# Minibinder design against a Gordonia MarR family regulator

The target was a putative MarR family transcriptional regulator from Gordonia, or possibly one domain of it. The binder was an 89-residue minibinder.

Target sequence: MTDDNSEKIVHALRAVVVRLHLAASEFGQTTGLHPTDIRALILLLDDERGGRVSTPSDLAGRLGLNSASTTALLDRLEGSDFIRRNPHATDRRKVVVSITPHAVNVGQEFFGPTITRLTAALGDYSADETAAVARFLGDVDSIIG

Starting binder sequence: SSESNMDDEEREKYRRYVEILKSDAKMYLEEYAANNGYDDDDDDGDDDLNKLTSIINEILNAMEEALERGDADELIDLMLILILVEYRR

Here is the predicted structure of the unmutated complex.
Amino acid sequence: MTDDNSEKIVHALRAVVVRLHLAASEFGQTTGLHPTDIRALILLLDDERGGRVSTPSDLAGRLGLNSASTTALLDRLEGSDFIRRNPHATDRRKVVVSITPHAVNVGQEFFGPTITRLTAALGDYSADETAAVARFLGDVDSIIG
Amino acid sequence: SSESNMDDEEREKYRRYVEILKSDAKMYLEEYAANNGYDDDDDDGDDDLNKLTSIINEILNAMEEALERGDADELIDLMLILILVEYRR
């Protein structure tokens, strides 16, 4: 028999996903970024957190972009000082794409208040409760991934 | 659908969300066309773009109708569907 509370949690996840997406879209509107630019920045942040190197070719594949569209996107992001393109450490013919401190600062200015309030809300949780939330979110990521 | 679950403040918030997603959808379609080499003279390319445009417009119209009825649950579901259509590329 399905737990009614479990169904409520799964349903609420849908609303949370939409609201987080809308927050990202609003950020794009205030900074003049295209929706695809935001997706690129998210992927670059994930790569950095995961210790992975980002290249234009990898980014193009993950975003579904041809070469010209990828170049246009990278030019926009670099022109706004959100990314840098540098030679690869072991093959200087390859280019590495990284997030700048400017992009991090702008993102923190926009999202920081929300992150602070969410962190404070988690402070009302016991250690067991936060562990359970973390486990569930990890499960969601694995199931979707 | 249950009775309206939107007060005036919530309805204004969801109106703004709908306008954001409509703007995003327009940009998505323009970038899709540019990325896939579509133009007014390419009939084969226009079929795929026309199908995608039609699907997105149907979702946008349904979102407007859900907002008019004050059906927040349906509106959230439709917004998610729109987002997923755009992310499939």
């Amino acid at each position: 028999m399905t737990d009614d509370n479990s169904e409520k949690i799964v349903h609420a996840l849908r609303a949370v996903v939409v609201r987080l997406h809308l927050a990202a879209s609003e950020f794009g509107q205030t900074t003049g970024l295209h929706p695809t630019d935001i997706r690129a920045l998210i992927l670059l942040l994930d790569d950095e957190r995961g210790g992975r190197v980002s290249t234009p070719s990898d980014l193009a594949g993950r975003l579904g972009l041809n070469s010209a569209s990828t170049t246009a996107l990278l030019d926009r992001l670099e022109g706004s000082d959100f990314i840098r393109r540098n030679p690869h450490a072991t093959d200087r013919r390859k280019v590495v794409v990284s997030i700048t401190p400017h992009a991090v600062n702008v993102g923190q200015e926009f999202f920081g208040p929300t992150i602070t309030r969410l962190t404070a809300a988690l402070g009302d949780y016991s250690a067991d409760e936060t562990a359970a939330v973390a486990r569930f979110l990890g499960d969601v990521d694995s199931i979707i991934g | 659908s249950s009775e309206s679950n939107m007060d005036d403040e919530e309805r204004e918030k969801y109106r703004r969300y709908v306008e954001i997603l409509k703007s995003d959808a327009k940009m998505y379609l323009e970038e899709y066309a540019a990325n896939n080499g579509y133009d007014d003279d390419d009939d084969d390319g226009d079929d795929d773009l026309n199908k995608l445009t039609s699907i997105i417009n149907e979702i946008l119209n349904a979102m407007e109708e859900a907002l008019e009825r004050g059906d927040a649950d349906e509106l959230i579901d439709l917004m998610l569907i729109l987002i997923l259509v755009e992310y499939r590329r």

The site ran along the target helix bearing R14, V18, L22, S25, E26 and Q29, continued through H34, P35, T36 and R39, and reached the G64 to N66 loop and nearby S69. Helix 1 of the starting binder stretched from target R19 and L22 to that loop, while its helix 3 lay over target R14, A15, V18, H21 and R39.

Nothing was measured: the structures were computed, and each outcome reflects how a structure prediction model rated the interface. Each mutant was built on and compared with the template, meaning the best design up to that point. All changes were in the binder.

Mutant 1. I20L+I76V was predicted to bind about as well as the starting design, which remained the template. In helix 1, I20 had rested against target L22 and Q29, and the leucine lay against E26 and Q29. In helix 3, valine covered the same target residues as I76 had, namely R14, A15 and V18. Both changes exchanged similar aliphatic side chains, which probably explains why the pair made little difference.

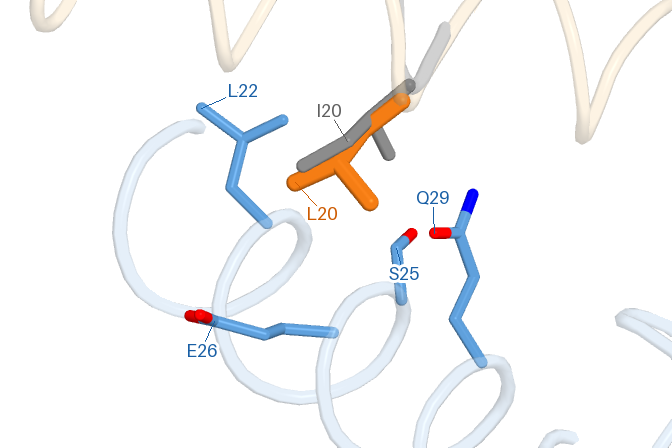
I20L beside target L22, S25, E26 and Q29, with the old side chain in gray, the new one in orange and target residues in blue. The close-ups each come from a single predicted structure, whose polar contacts are dashed; the discussion ignores those that don't recur across predictions.

Mutant 2. L80W+Y87V was less likely to bind, by the model, and was not kept. Both positions were in helix 3. L80 had sat on target V18, whereas the tryptophan lay against R14 and V17, and binder I76 lost its hold on V18 too. Y87 had reached target H21 and R39, but valine only grazed R39. The bulky indole may have disturbed the hydrophobic fit around V18, although its effect was not separated from that of Y87V.

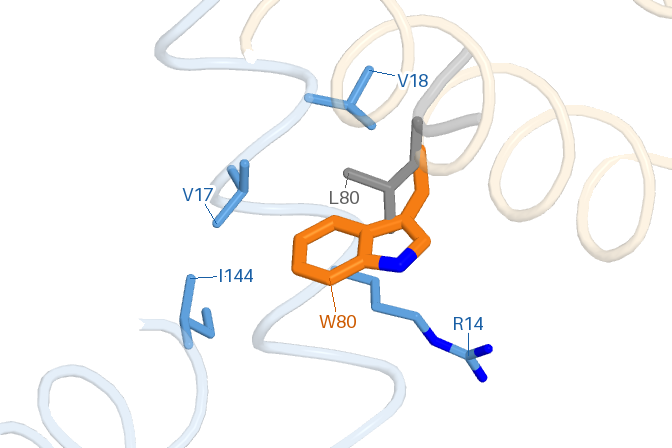
L80W with target R14, V17, V18 and I144.

Mutant 3. I20L+S23R+D47G was predicted to bind better and became the template. L20 again shifted from target L22 toward E26 while staying on Q29. One turn along helix 1, S23 had hardly reached target Q29, and the longer arginine lay against it. Loop position 47 had no lasting contact with the target as either aspartate or glycine. Since I20L had been part of a neutral pair in mutant 1, the added reach of R23 was a plausible source of the gain, but an indirect effect of D47G could not be excluded.

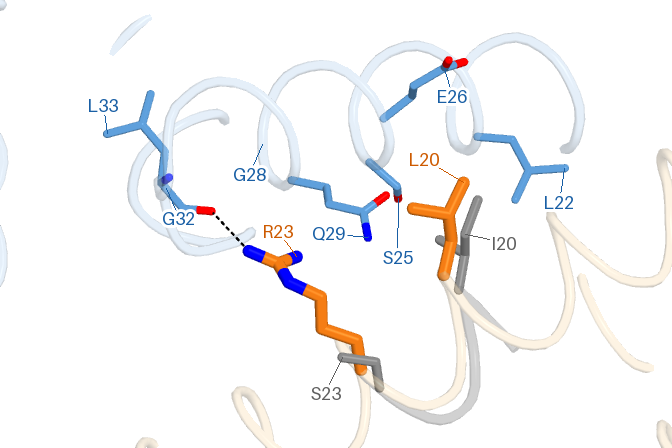
I20L and S23R near target L22, S25, E26, G28, Q29, G32 and L33.

Mutant 4. R23P+I76V was predicted to destabilize the complex, so the template stayed as it was. Proline kept little of the arginine's contact with target Q29. V76 touched target R14 and A15 where I76 had touched A15 and V18, and binder L80 picked up target V17. Proline lacks the backbone NH needed for helical hydrogen bonding, so in the middle of helix 1 it was a likelier cause than the conservative valine.

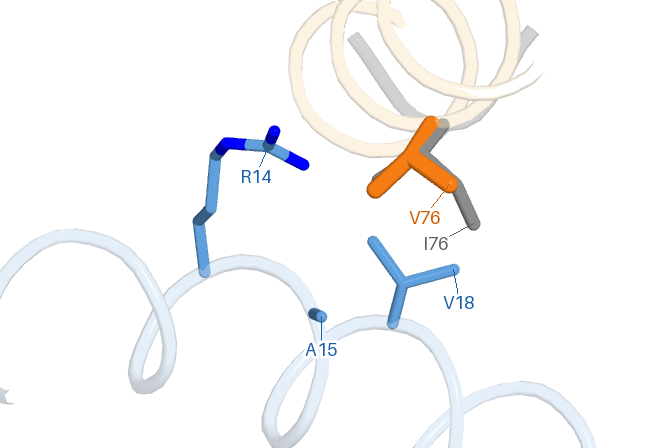
I76V with target R14, A15 and V18.

Mutant 5. For R23S+E31H, the model predicted much weaker binding, and neither change was retained. Returning to serine gave up most of the contact with target Q29. In the template, E31 of helix 1 had hydrogen bonded to target H34 and T36 and formed a salt bridge with target R76. Histidine merely leaned on H34. A carboxylate appeared well suited to this group of hydrogen bond donors, and a shorter, mostly neutral ring did not replace it, though the reversal at 23 may have added to the loss.

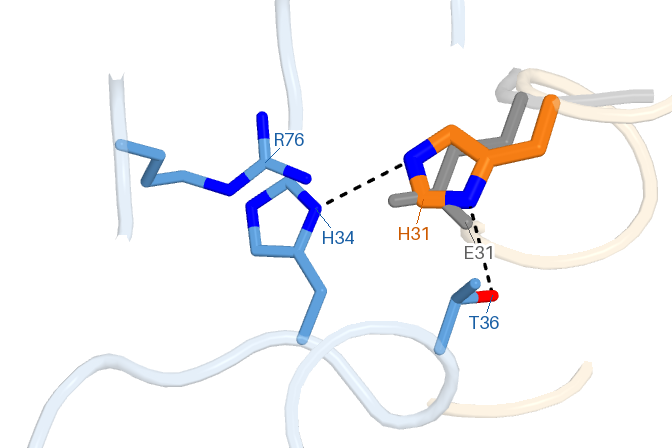
E31H with target H34, T36 and R76.

Mutant 6. D24L+Y87D+R89Q was far less likely to bind, by the model, and was discarded. D24 in helix 1 had hydrogen bonded to target S25 and nestled against P35. Leucine could not make that bond and only brushed S25, Q29 and P35. Aspartate at 87 lost the tyrosine's contact with target H21 and scarcely met R39, despite their opposite charges. The terminal glutamine lost the faint contact of R89 with target G64. Elsewhere, binder R16 lost its salt bridge to target E26, and binder N35 a hydrogen bond to target N66. Removing a polar anchor at 24 was a reasonable explanation, but it was not tested alone.

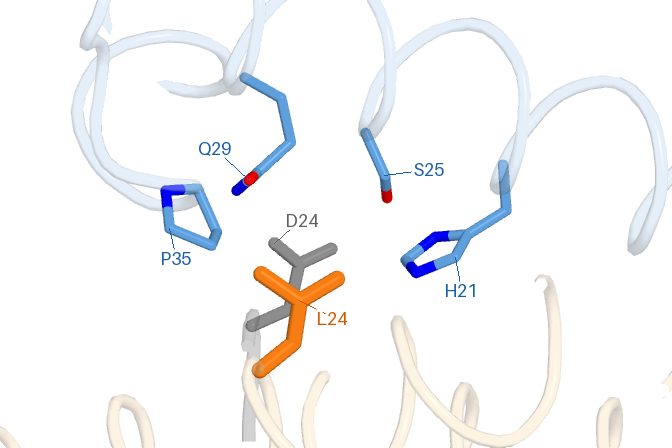
D24L with target H21, S25, Q29 and P35.

Mutant 7. L20N+R23F was predicted to bind far more weakly and was dropped. L20 had lain along target E26 and Q29, while asparagine made only glancing contact with S25 and Q29. Phenylalanine, for all its size, hardly engaged Q29 as R23 had. The salt bridge from binder R16 to target E26 also disappeared. Glutamate and glutamine have nonpolar stems that a leucine can cover, and the two changes together seem to have left this stretch of the target helix poorly supported.

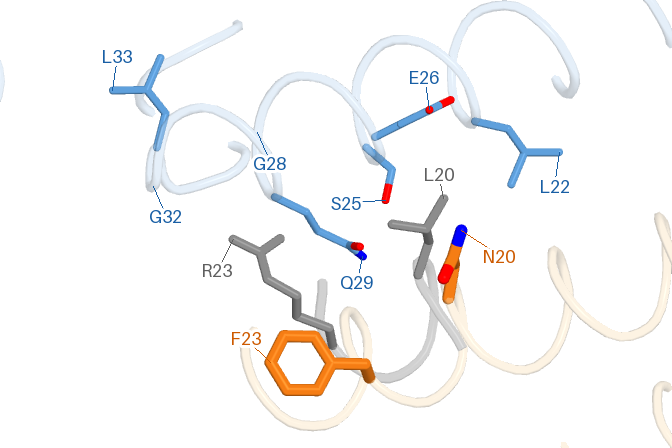
L20N and R23F near target L22, S25, E26, G28, Q29, G32 and L33.

Mutant 8. R16L+Y17F+N35A was predicted to destabilize the complex strongly, leaving the template unchanged. All three changes were in helix 1. Leucine at 16 lost the salt bridge to target E26 and found no other steady partner. F17 kept the tyrosine's contact with target L22 and added R19. The side chain of N35 had hydrogen bonded to the backbone of target G64 and N66 and to the side chains of N66 and S69, while resting on L65. Alanine kept only the bond from its own backbone to N66. An amide can both donate and accept hydrogen bonds, which suits an exposed loop backbone, so N35A was the leading suspect among the three.

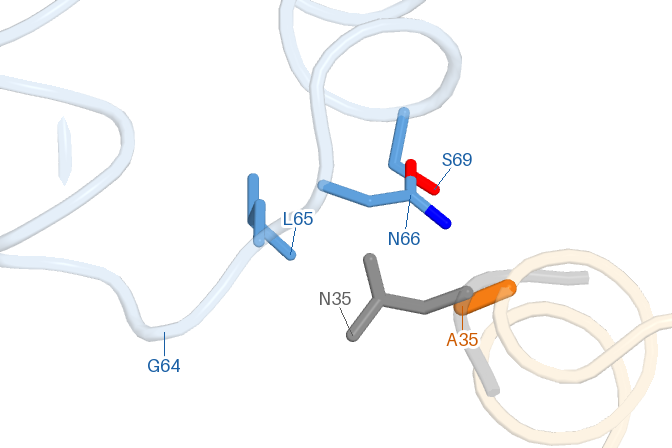
N35A with target G64, L65, N66 and S69.

Mutant 9. With R16H+N35Y+D77W, the binder was predicted to bind much worse, and the changes were rejected. H16 still reached target E26, with a hydrogen bond and close packing in place of the salt bridge. Y35 lay across target L65, N66 and S69 but made none of the asparagine's hydrogen bonds. In helix 3, tryptophan rested on target R14 where D77 had formed a salt bridge, and binder I76 lost target A15. The result suggested that aromatic bulk was a poor substitute for these polar interactions, without showing which mattered most.

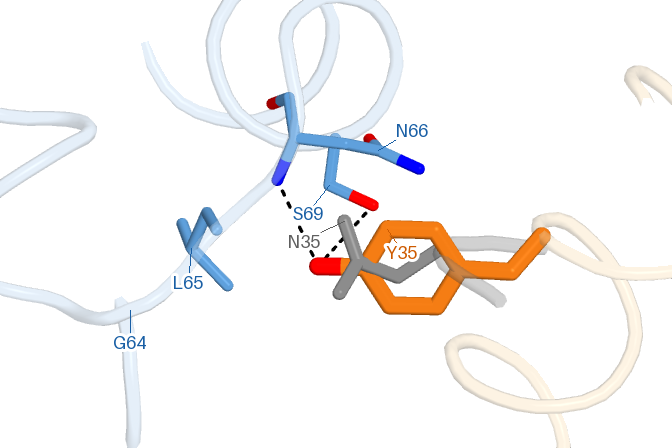
N35Y with target G64, L65, N66 and S69.

Mutant 10. R23N+L80F+Y87S left predicted binding about the same and was not adopted. N23 no longer reached target Q29, and S87 gave up target H21 and R39. F80 kept the leucine's contacts with target R14 and V18 and added V17. Binder R89 settled against target G64, while binder N35 lost a hydrogen bond to target N66. Unlike the tryptophan of mutant 2, phenylalanine stayed on V18, and its wider coverage may have offset the losses. Neither R23 nor Y87 was indispensable in this combination.

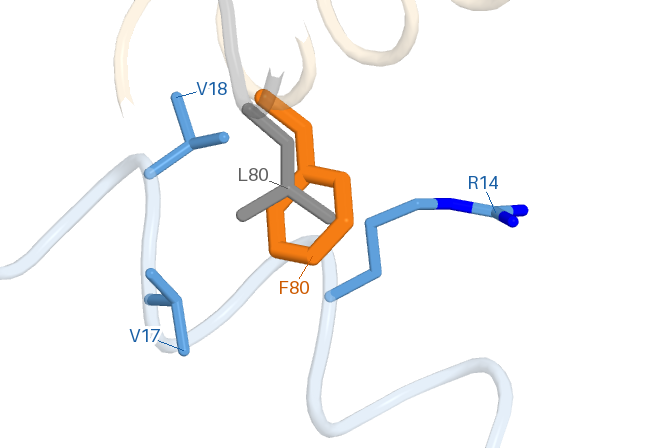
L80F with target R14, V17 and V18.

Mutant 11. E31Q+N35K made the binder much less likely to bind, by the model, and was set aside. The model could not place this mutant reliably, so no new contacts could be read. In the template, E31 had bonded to target H34, T36 and R76, and N35 to the target's G64 to N66 loop and S69. Glutamine removed the negative charge, and lysine replaced a compact amide with a long cation that cannot accept hydrogen bonds. Altering both residues probably unfastened this end of helix 1.

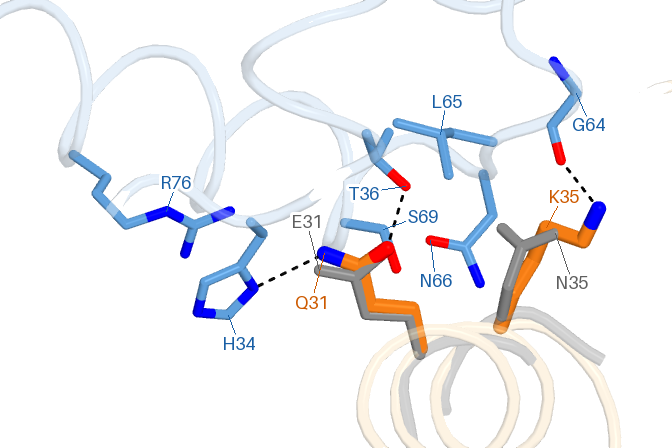
N35K and E31Q with target H34, T36, G64, L65, N66, S69 and R76.

Mutant 12. A34E+L80K+E86M was predicted to bind far worse and was not carried forward. Position 34 in helix 1 stayed at the fringe, with alanine skimming target N66 and glutamate skimming N66 and S69. In helix 3, M86 lost the marginal contact of E86 with target R39. K80 still touched target V18, but it brought a positive charge close to R14, against which leucine had packed. Binder I76 came away from target A15 and V18, and binder D77 lost its salt bridge to R14. Charge repulsion within a largely hydrophobic contact was the most likely cause.

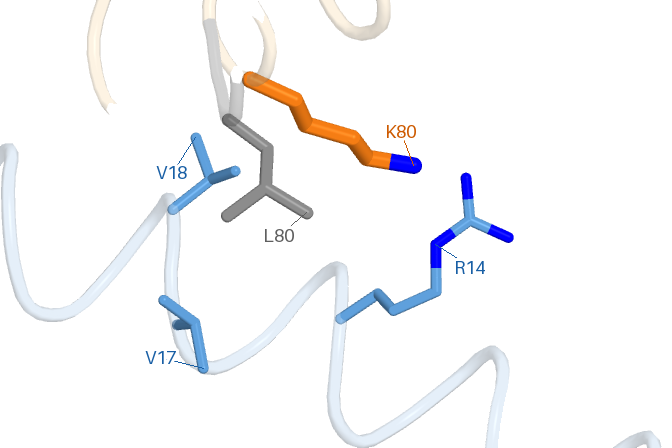
L80K with target R14, V17 and V18.

Mutant 13. Y17D+M27Y was predicted to bind more tightly and became the new template. Both helix 1 positions kept their partners, with D17 against target L22 and Y27 against target H34 and P35. The differences appeared nearby: binder L20 gained target L22, binder R23 hydrogen bonded to the backbone of target G28, and binder E31 met target L65. The salt bridge from binder R16 to target E26 and a hydrogen bond from binder N35 to target N66 were lost, so neither was essential. An aromatic ring suits histidine and proline surfaces, and a smaller residue at 17 may have let the helix reseat, but the two contributions were not separated.

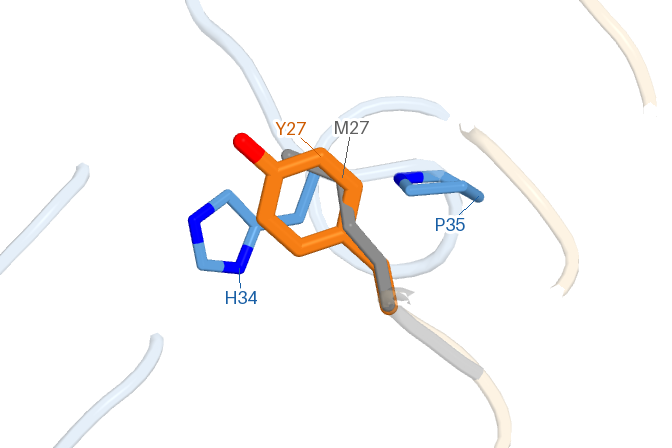
M27Y with target H34 and P35.

Mutant 14. The model rated E30D+D73E about as likely to bind as the template, which was retained. Position 30 in helix 1 had no steady target contact before or after. In helix 3, D73 had only just reached target R14, and the longer glutamate formed a salt bridge with it. That bridge brought no clear benefit, perhaps because binder D77 already paired with R14 in the template.

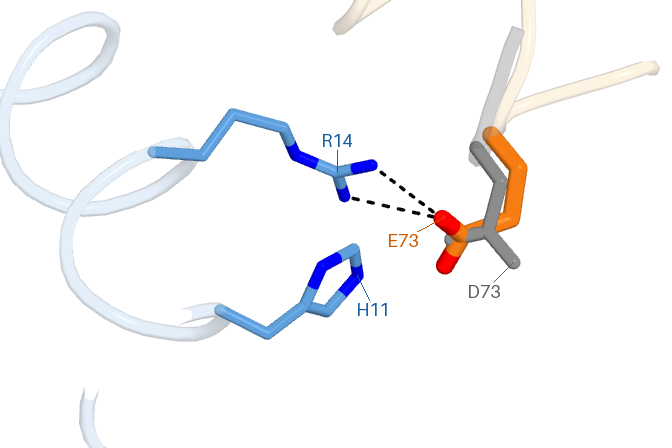
D73E with target H11 and R14.

Mutant 15. I76V+D77E was predicted to leave the complex about as stable, and the template again stood. V76 kept the isoleucine's contacts with target A15 and V18. E77 only grazed target R14, losing the salt bridge made by D77. Together with mutant 14, this suggested that ion pairs to R14 counted for little, as is common when charges are exposed to water.

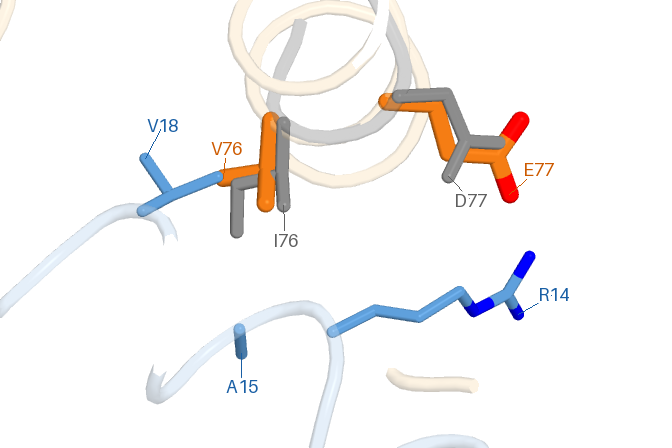
I76V and D77E with target R14, A15 and V18.

Mutant 16. L20A+R23Q was predicted to bind more weakly and was not kept. L20 had by then been seated among target L22, S25, E26 and Q29, and alanine was too short to do more than brush L22, S25 and Q29. R23 had hydrogen bonded to the backbone of target G28 and L33 and lain along Q29, whereas glutamine made no lasting contact. In helix 3, binder I76 and L80 both lost target V18, and L80 gained V17. Less packing in the middle of helix 1 may therefore have shifted the whole binder.

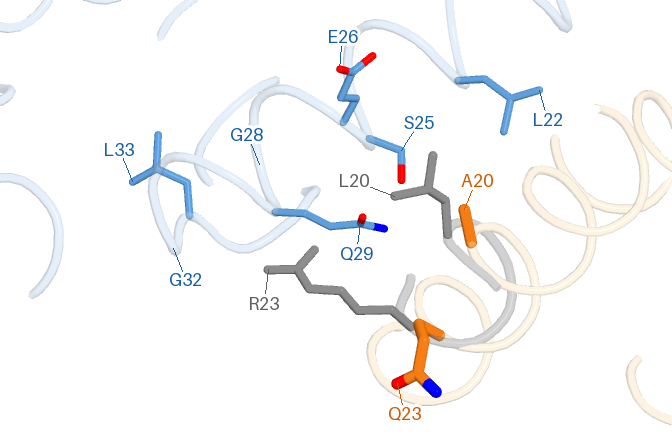
L20A and R23Q near target L22, S25, E26, G28, Q29, G32 and L33.

The best design overall was mutant 13, which carried Y17D+I20L+S23R+M27Y+D47G relative to the start. It was predicted to bind better than the starting design, and the model was confident of its interface.

Final binder sequence: SSESNMDDEEREKYRRDVELLKRDAKYYLEEYAANNGYDDDDDDGDGDLNKLTSIINEILNAMEEALERGDADELIDLMLILILVEYRR

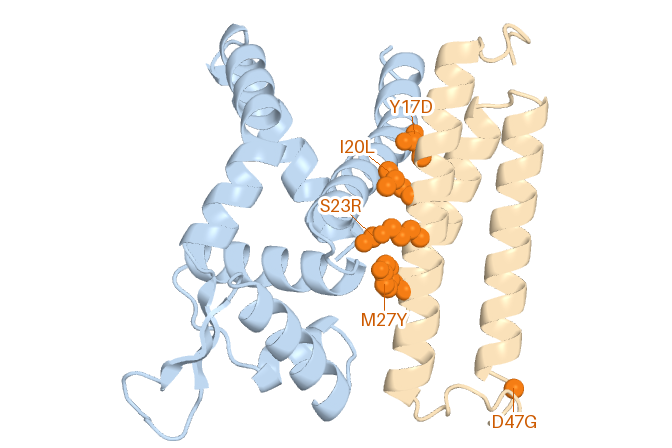
The whole final complex, with the target in pale blue, the binder in pale orange and the side chains that differ from the start as orange spheres.

What the predictions favored was inferred from combined changes, since no change was tested alone. On binder helix 1, they favored polar anchors: D24 for target S25, E31 near target T36, and N35 for the target's G64 to N66 loop and S69. Every mutant that replaced one of these was predicted to bind far worse. They also favored leucine or isoleucine at binder position 20 against the target's L22 to Q29 stretch, along with binder L21 on target L22. The best design had a long hydrogen bond donor, arginine, at 23 to reach the target backbone, and tyrosine at 27 over target H34 and P35, introduced together with aspartate at 17.

On binder helix 3, the predictions favored hydrophobic cover for target V18, supplied by I76, M79, L80 and I83. Valine at 76 and phenylalanine at 80 appeared to be tolerated, while Y87 and the salt bridges to target R14 and E26 could be lost in some combinations. The changes to avoid, on this evidence, were proline within helix 1, alanine or asparagine at 20, tryptophan or a positive charge at 80, and any that removed the hydrogen bonds made by binder positions 24, 31 and 35.